Reshaping a nanobody against an anti-sigma factor antagonist

Target, an anti-sigma factor antagonist: MAEQPAPREQLTATVTVHATVAHLHLSGELDMDTVPDVEAAVRTAFLGHPRIIIIEASALSFCDCAGLGALLRASRRITDTGGVFHLENPSPRLVRLAALTGTSAALGLAAPLSPPRQEPRVDAPAIGAGR

Starting nanobody: QVQLQESGGGLVQAGGSLRLSCAVSGITVSKNSMYWYRQAPGKQRELVAIIFRNGNRYYADSAKGRFTISRDNTKNTVYLQMDNLKPEDTAVYYCNARRGGTHYWGQGTQVTVSS

The predicted pose of the binder on its target:
Amino acid sequence: MAEQPAPREQLTATVTVHATVAHLHLSGELDMDTVPDVEAAVRTAFLGHPRIIIIEASALSFCDCAGLGALLRASRRITDTGGVFHLENPSPRLVRLAALTGTSAALGLAAPLSPPRQEPRVDAPAIGAGR
Amino acid sequence: QVQLQESGGGLVQAGGSLRLSCAVSGITVSKNSMYWYRQAPGKQRELVAIIFRNGNRYYADSAKGRFTISRDNTKNTVYLQMDNLKPEDTAVYYCNARRGGTHYWGQGTQVTVSS
Repeated sequence: MAEQPAPREQLTATVTVHATVAHLHLSGELDMDTVPDVEAAVRTAFLGHPRIIIIEASALSFCDCAGLGALLRASRRITDTGGVFHLENPSPRLVRLAALTGTSAALGLAAPLSPPRQEPRVDAPAIGAGR
Repeated sequence: QVQLQESGGGLVQAGGSLRLSCAVSGITVSKNSMYWYRQAPGKQRELVAIIFRNGNRYYADSAKGRFTISRDNTKNTVYLQMDNLKPEDTAVYYCNARRGGTHYWGQGTQVTVSS
């Protein structure tokens, strides 16, 4: 009887390029063992000379600090060429990890700046009624 | 069923302005990145602007400072405000959405800028 192998961490990275936009669709777990797969996909994306890298993370079930490091290296590489990096649909845990490490902006996760110069003058009607 | 329908194109003098609209169904514009592309005669389709799910925006170099992408989540509609138009902006403009690795395209709207 063959022994069941231990579950292997797996990551699938699919690269598509349209015009100057490179999309990387990540599925599975991103950690120290799978970082090389992401970095290979990033190298493939750069063959197309992109102006923007978008990483689709909706199927990324796990990402630790090693995984975050790989995403940040990809971000640094595109921004060094004057391009833009954006992480789409990250898990709440990954959003929290980026916030705790101060890396949200590098991943394109920071909310856009709103001009706060003029607050709306129209108040909610209930304020004046005390209800 | 995903549908994207662009409108608002037309003929305009150089220096003028146009606002393109993209009415979207089957995809929620507040929950997906939305794209504007354009294709001039004899050229490859090129990116113009992106509005990301979180509201961040990206513009191609040719559009920076002149074009503004926005969305109206209650109408499920994406806009491209184009100011200070130049003859080089003459193209068919396409709205695009991506879901599950698939791109969905509208039929496009013609913008013609006369000198």

The site was a β-sheet face of the target, with His18, His23, His25 and His86 around a hydrophobic patch of Val21, Ile52, Ile54 and Val84, and Glu88 alongside. The nanobody met it with both CDR and framework residues. All structures and binding outcomes here are predictions, with no measurements behind them. Numbering is sequential along each chain, and every substitution is in the binder. Each trial was built on, and compared with, the best design so far, the incumbent.

Trial 1 was Y35F+R53L+R98T. Tyr35 had hydrogen-bonded to target His23 and packed against it and Ile54, Arg53 had bonded to target Asn89, and Arg98 had rested on His23. The set was predicted to be strongly beneficial and became the incumbent. Phe35 kept the packing, Leu53 and Thr98 only grazed the target, and binder His103 gained a hydrogen bond to target His18 and packing on His23. Removing two long arginines may have let CDR3 settle closer.

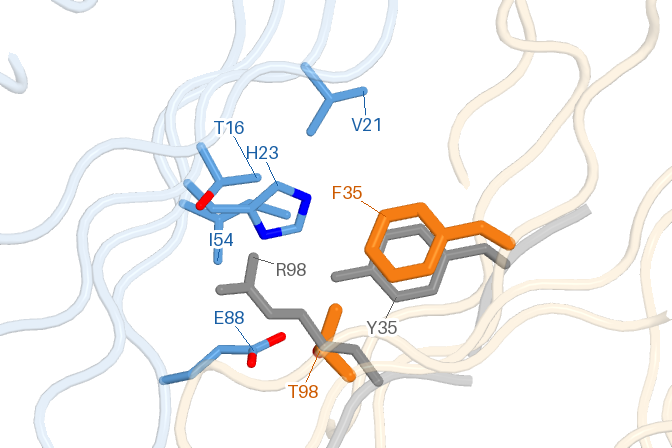
Y35F and R98T near target His23, Ile54 and Glu88, with old side chains gray, new ones orange and target residues blue. In every panel, a dashed line is a polar contact in that particular model; the text goes by what most predictions agree on, which may be fewer bonds.

Trial 2, F35Y+F52Y, added hydroxyls to Phe35, on target His23 and Ile54, and Phe52, on target Ile54 and His86. The prediction was strongly deleterious, with no reliable binding mode. Since the starting design had accommodated Tyr35, suspicion fell on Tyr52, whose hydroxyl may be costly to bury.

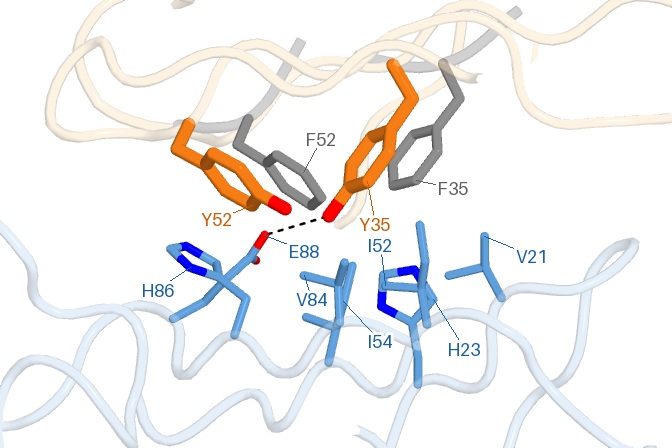
F35Y and F52Y with target His23, Ile54 and His86.

Trial 3 combined I50V+F52Y+L53M+H103I. Ile50 had packed on target Ile52, Phe52 on Ile54 and His86, and His103 on Thr16, His18 and His23, while Leu53 brushed the surface. This was predicted to be strongly deleterious, and docking became uncertain. Tyr52 was again a suspect, but isoleucine also could not supply His103's hydrogen bond.

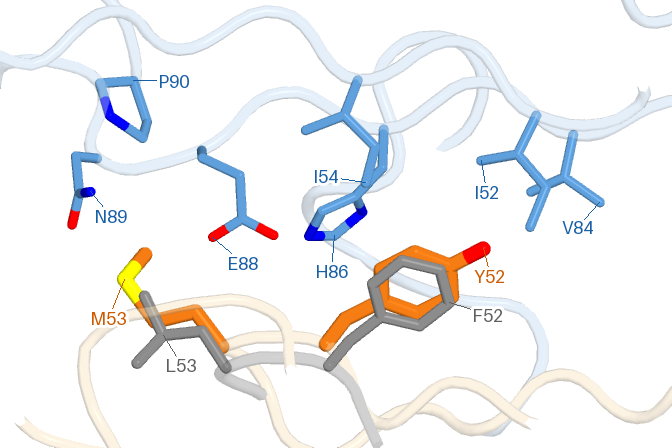
F52Y and L53M beside target Ile54, His86 and Glu88.

In trial 4, L53H+T98Y replaced two residues with only glancing contacts, both near target Glu88. The pair was predicted to be neutral, and the incumbent stayed. His53 packed on Glu88 and Tyr98 on target His23, His25 and Glu56, but binder His103 lost its bond to His18, perhaps cancelling the gain.

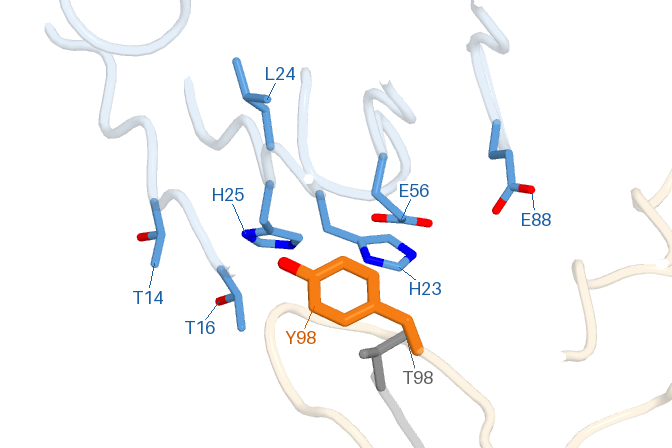
T98Y among target His23, His25 and Glu56.

Trial 5 was S33R+N54T+Y58Q+H103L. Ser33 had hydrogen-bonded to target Glu88, Asn54 had skimmed His86, Tyr58 had covered Ile52 and Val84, and His103 had bonded to His18. A strongly deleterious prediction followed, without a trustworthy complex. Arginine complements glutamate in charge but may have been too long here, and two interface rings were lost as well.

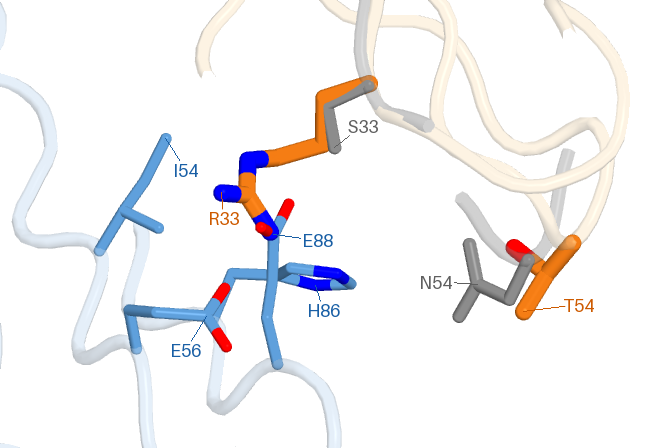
S33R and N54T laid onto the incumbent's pose, near target His86 and Glu88.

Trial 6, S33A+F35W+L53V+Y58P, changed Ser33 at target Glu88, Phe35 on His23 and Ile54, the lightly engaged Leu53, and Tyr58 on Ile52 and Val84. It was predicted to be strongly deleterious and gave no dependable pose. Alanine lacks the bonding hydroxyl, tryptophan may have crowded the sheet, and proline could have distorted the binder's strand.

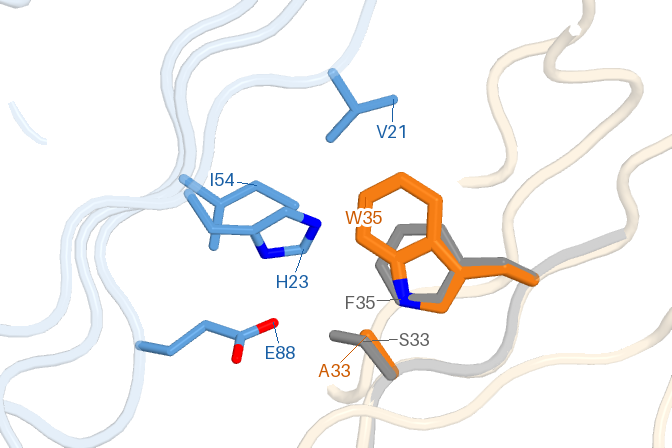
F35W and S33A overlaid on the incumbent's pose, with target His23, Ile54 and Glu88.

Trial 7 made L53I+N54D+Y58F+T98V. Of the old residues, only Tyr58 had packed firmly, on target Ile52 and Val84. The combination was predicted to be strongly deleterious. Ile53 and Val98 gained packing on target Glu88 and His23, respectively, but Phe58 lost Val84, and binder His103 moved its hydrogen bond from His18 to Thr16. Asp54 may have brought unwelcome charge, though these modest contact changes hardly explained so large a drop.

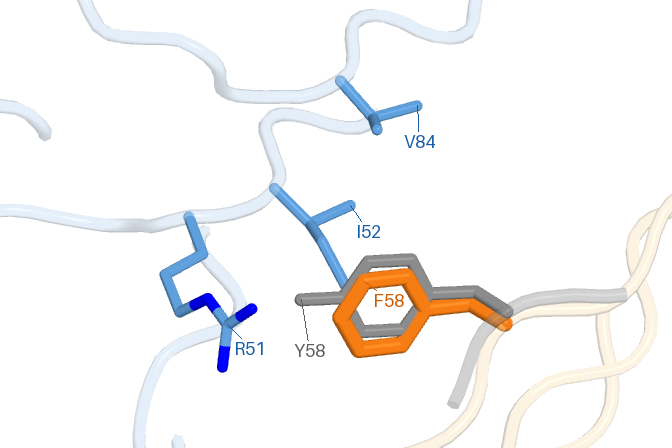
Y58F against target Arg51, Ile52 and Val84.

In trial 8, S33D+F52R+Y58E replaced the serine bonded to target Glu88 and two rings lying on the hydrophobic patch. The predicted effect was strongly deleterious, with no convincing placement. Asp33 would probably repel Glu88, and charged side chains make poor covers for isoleucine and valine.

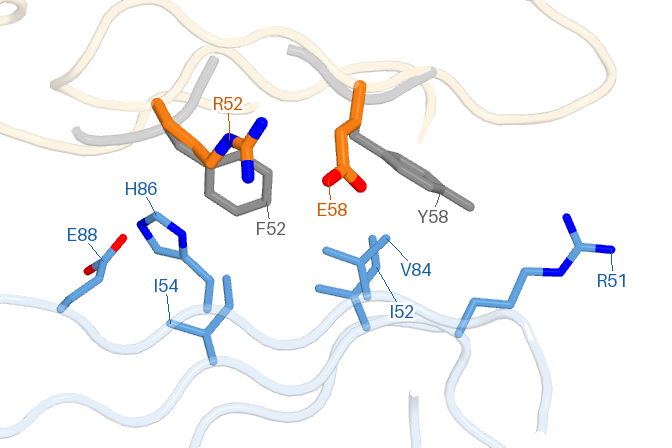
F52R and Y58E laid onto the incumbent's pose, over target Ile52, Ile54 and Val84.

Trial 9, F52W+Y58F+H103D, altered those same rings and the histidine bonded to target His18. It was predicted to be strongly deleterious, leaving the binding mode unresolved. Tryptophan may have overfilled Phe52's space, while aspartate could not reproduce His103's ring packing.

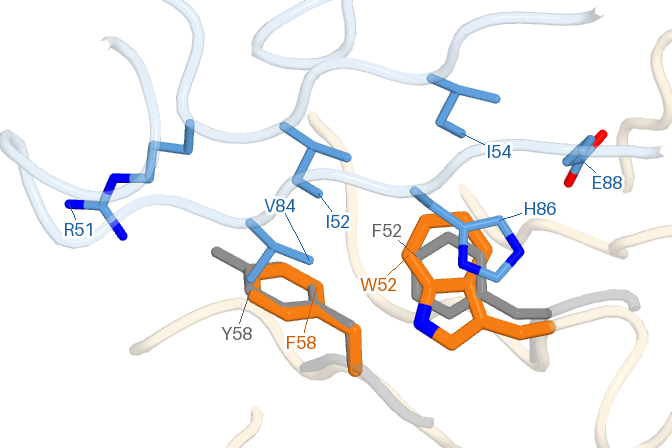
F52W and Y58F on the incumbent's pose, with target Ile52, Ile54, Val84 and His86.

Trial 10 was F35L+L53M+Y58S+G101R. Phe35 had lain on target His23 and Ile54, and Tyr58 on Ile52 and Val84, while Leu53 and Gly101 made marginal contact. Here the prediction was strongly deleterious, and no credible pose emerged. Losing two aromatic faces plausibly left too little packing.

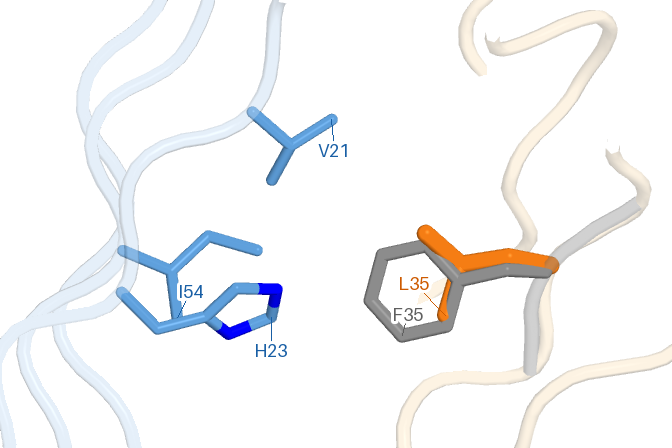
F35L superimposed on the incumbent's pose, near target Val21, His23 and Ile54.

Trial 11 introduced F52Y+L53E+G100D. Phe52 had packed on target Ile54 and His86, Leu53 had brushed Glu88, and Gly100 had bonded through its backbone to His25. The set was predicted to be strongly deleterious. The nanobody docked differently, with Tyr52 bonding to target His23, Glu53 pairing with Arg51, and Asp100 away from His25. The new polar contacts apparently did not repay the loss of the original fit.

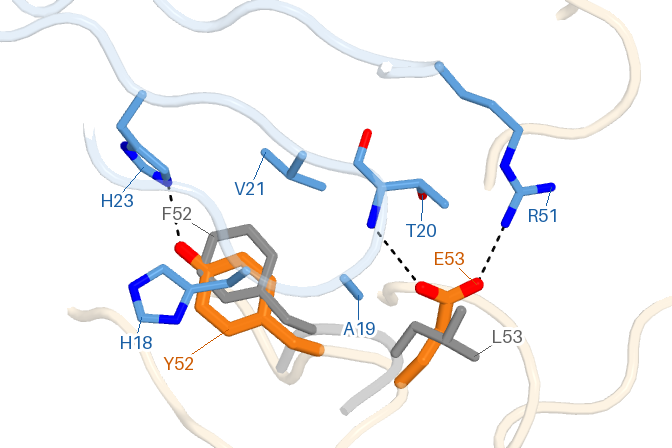
F52Y and L53E near target His18, His23 and Arg51, with the old binder laid onto the new pose.

Trial 12 was M34F+F35Y+N56P+T98Y. Met34 and Asn56 had no persistent target contact, Phe35 had packed on target His23 and Ile54, and Thr98 had grazed His23 and Glu88. Predicted to be beneficial, this became the incumbent. In a shifted pose, Tyr35 regained its His23 hydrogen bond, Tyr98 packed on His23 and Glu56, and Pro56 met Ile127 in the target's tail. Binder His103 lost its His18 bond. Since Tyr98 had also appeared in a neutral pair, the gain probably involved the other substitutions.

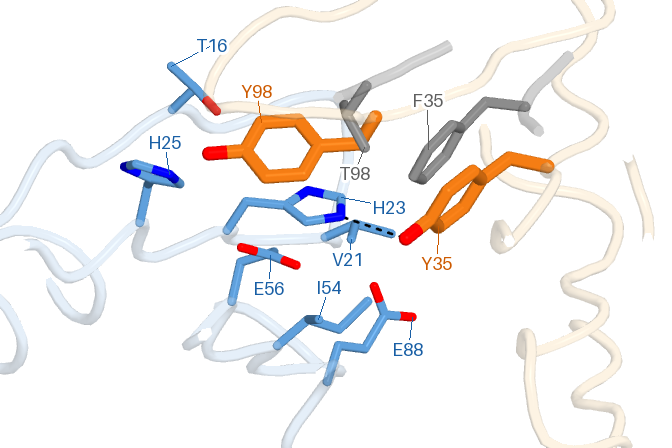
F35Y and T98Y around target His23, Ile54 and Glu56.

Trial 13 combined Y35F+I51L+R57S+G101Y. Tyr35 had bonded to target His23, Arg57 had made a backbone bond to Ile127, Gly101 had skimmed His25, and Ile51 had no lasting contact. The result was predicted to be deleterious. Tyr101 reached target Thr14 and His25, but the pose shifted, Phe35 and binder His103 both left His23, and the tail bond vanished. Phe35 had served in an earlier incumbent, so its suitability likely depended on its neighbours.

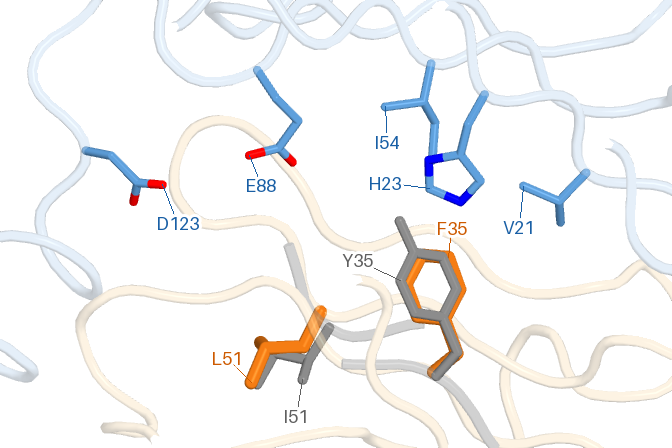
Y35F and I51L, with target Val21, His23 and Ile54.

Trial 14, Y35K+Y58F+Y59S, replaced three tyrosines: Tyr35 on target His23 and Ile54, Tyr58 on Ile52 and Val84, and Tyr59 just reaching Ala126. It was predicted to be strongly deleterious. As the pose moved, Lys35 still bonded to His23 but lost Ile54, and Phe58 lost Ile52. Keeping the hydrogen bond seemingly could not compensate for thinner hydrophobic packing.

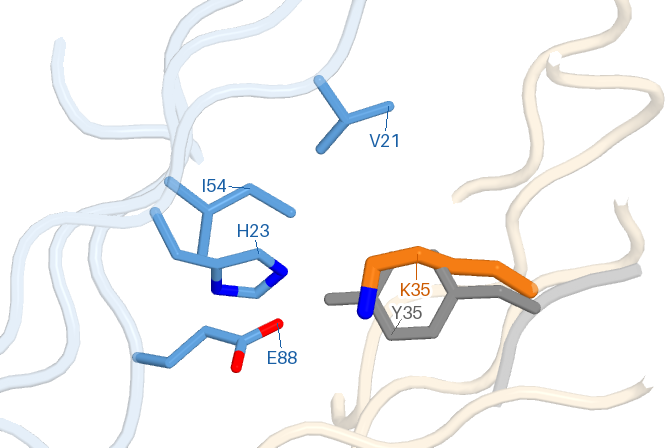
Y35K beside target Val21, His23 and Ile54.

Trial 15 was V29I+L53D. Val29 had no stable target contact, and Leu53 had grazed target Glu88 and Asn89. The pair was predicted to be beneficial and was kept. Ile29 stayed off the interface, while Asp53 hydrogen-bonded to target His86 despite lying close to the like-charged Glu88. With a shift in pose, binder Ser33 gained a backbone bond to Glu88, and Asn54 bonded to the backbone of target Gly108. These bonds may have outweighed the repulsion, though Ile29 could have helped indirectly.

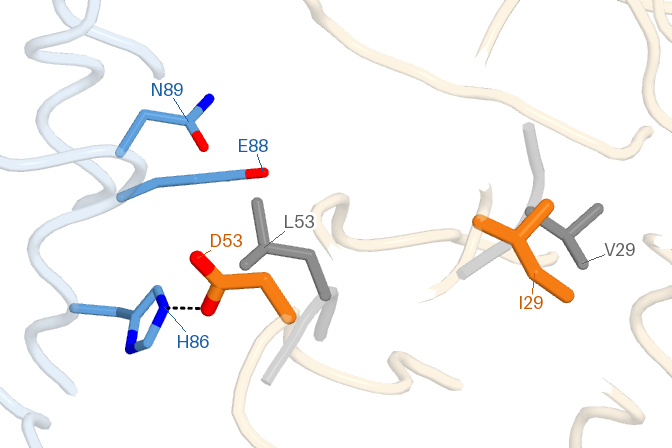
L53D and V29I, with target His86, Glu88 and Asn89.

That design was the best overall, carrying V29I+M34F+R53D+N56P+R98Y relative to the start. It had a confidently modelled interface and was predicted to be a large improvement.

Final nanobody: QVQLQESGGGLVQAGGSLRLSCAVSGITISKNSFYWYRQAPGKQRELVAIIFDNGPRYYADSAKGRFTISRDNTKNTVYLQMDNLKPEDTAVYYCNAYRGGTHYWGQGTQVTVSS

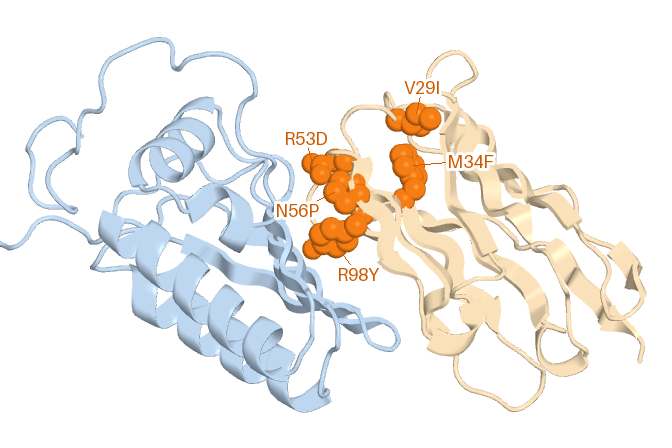
The final complex, target pale blue and binder pale orange, with side chains that differ from the start as orange spheres.

The predictions favor an aromatic core: binder Phe52 over target Ile54, Val84 and His86, Tyr58 over Ile52 and Val84, and a tyrosine or, in some settings, phenylalanine at binder position 35 against His23 and Ile54. Around it they favor small polar side chains, with binder Ser33 at target Glu88, Asp53 at His86 and Asn54 at Gly108. The target's other histidines suited flat rings, namely binder Tyr98 on His23 and His25, His103 on His18 and His23, and the untested framework residues Tyr37 and Trp105 on His18. Binder positions 53 and 98 accepted the most variety. The predictions argue against putting charge on the hydrophobic patch or replacing Ser33, Phe52, Tyr58 or His103, even conservatively at 52 and 58, although none of these changes was tried alone.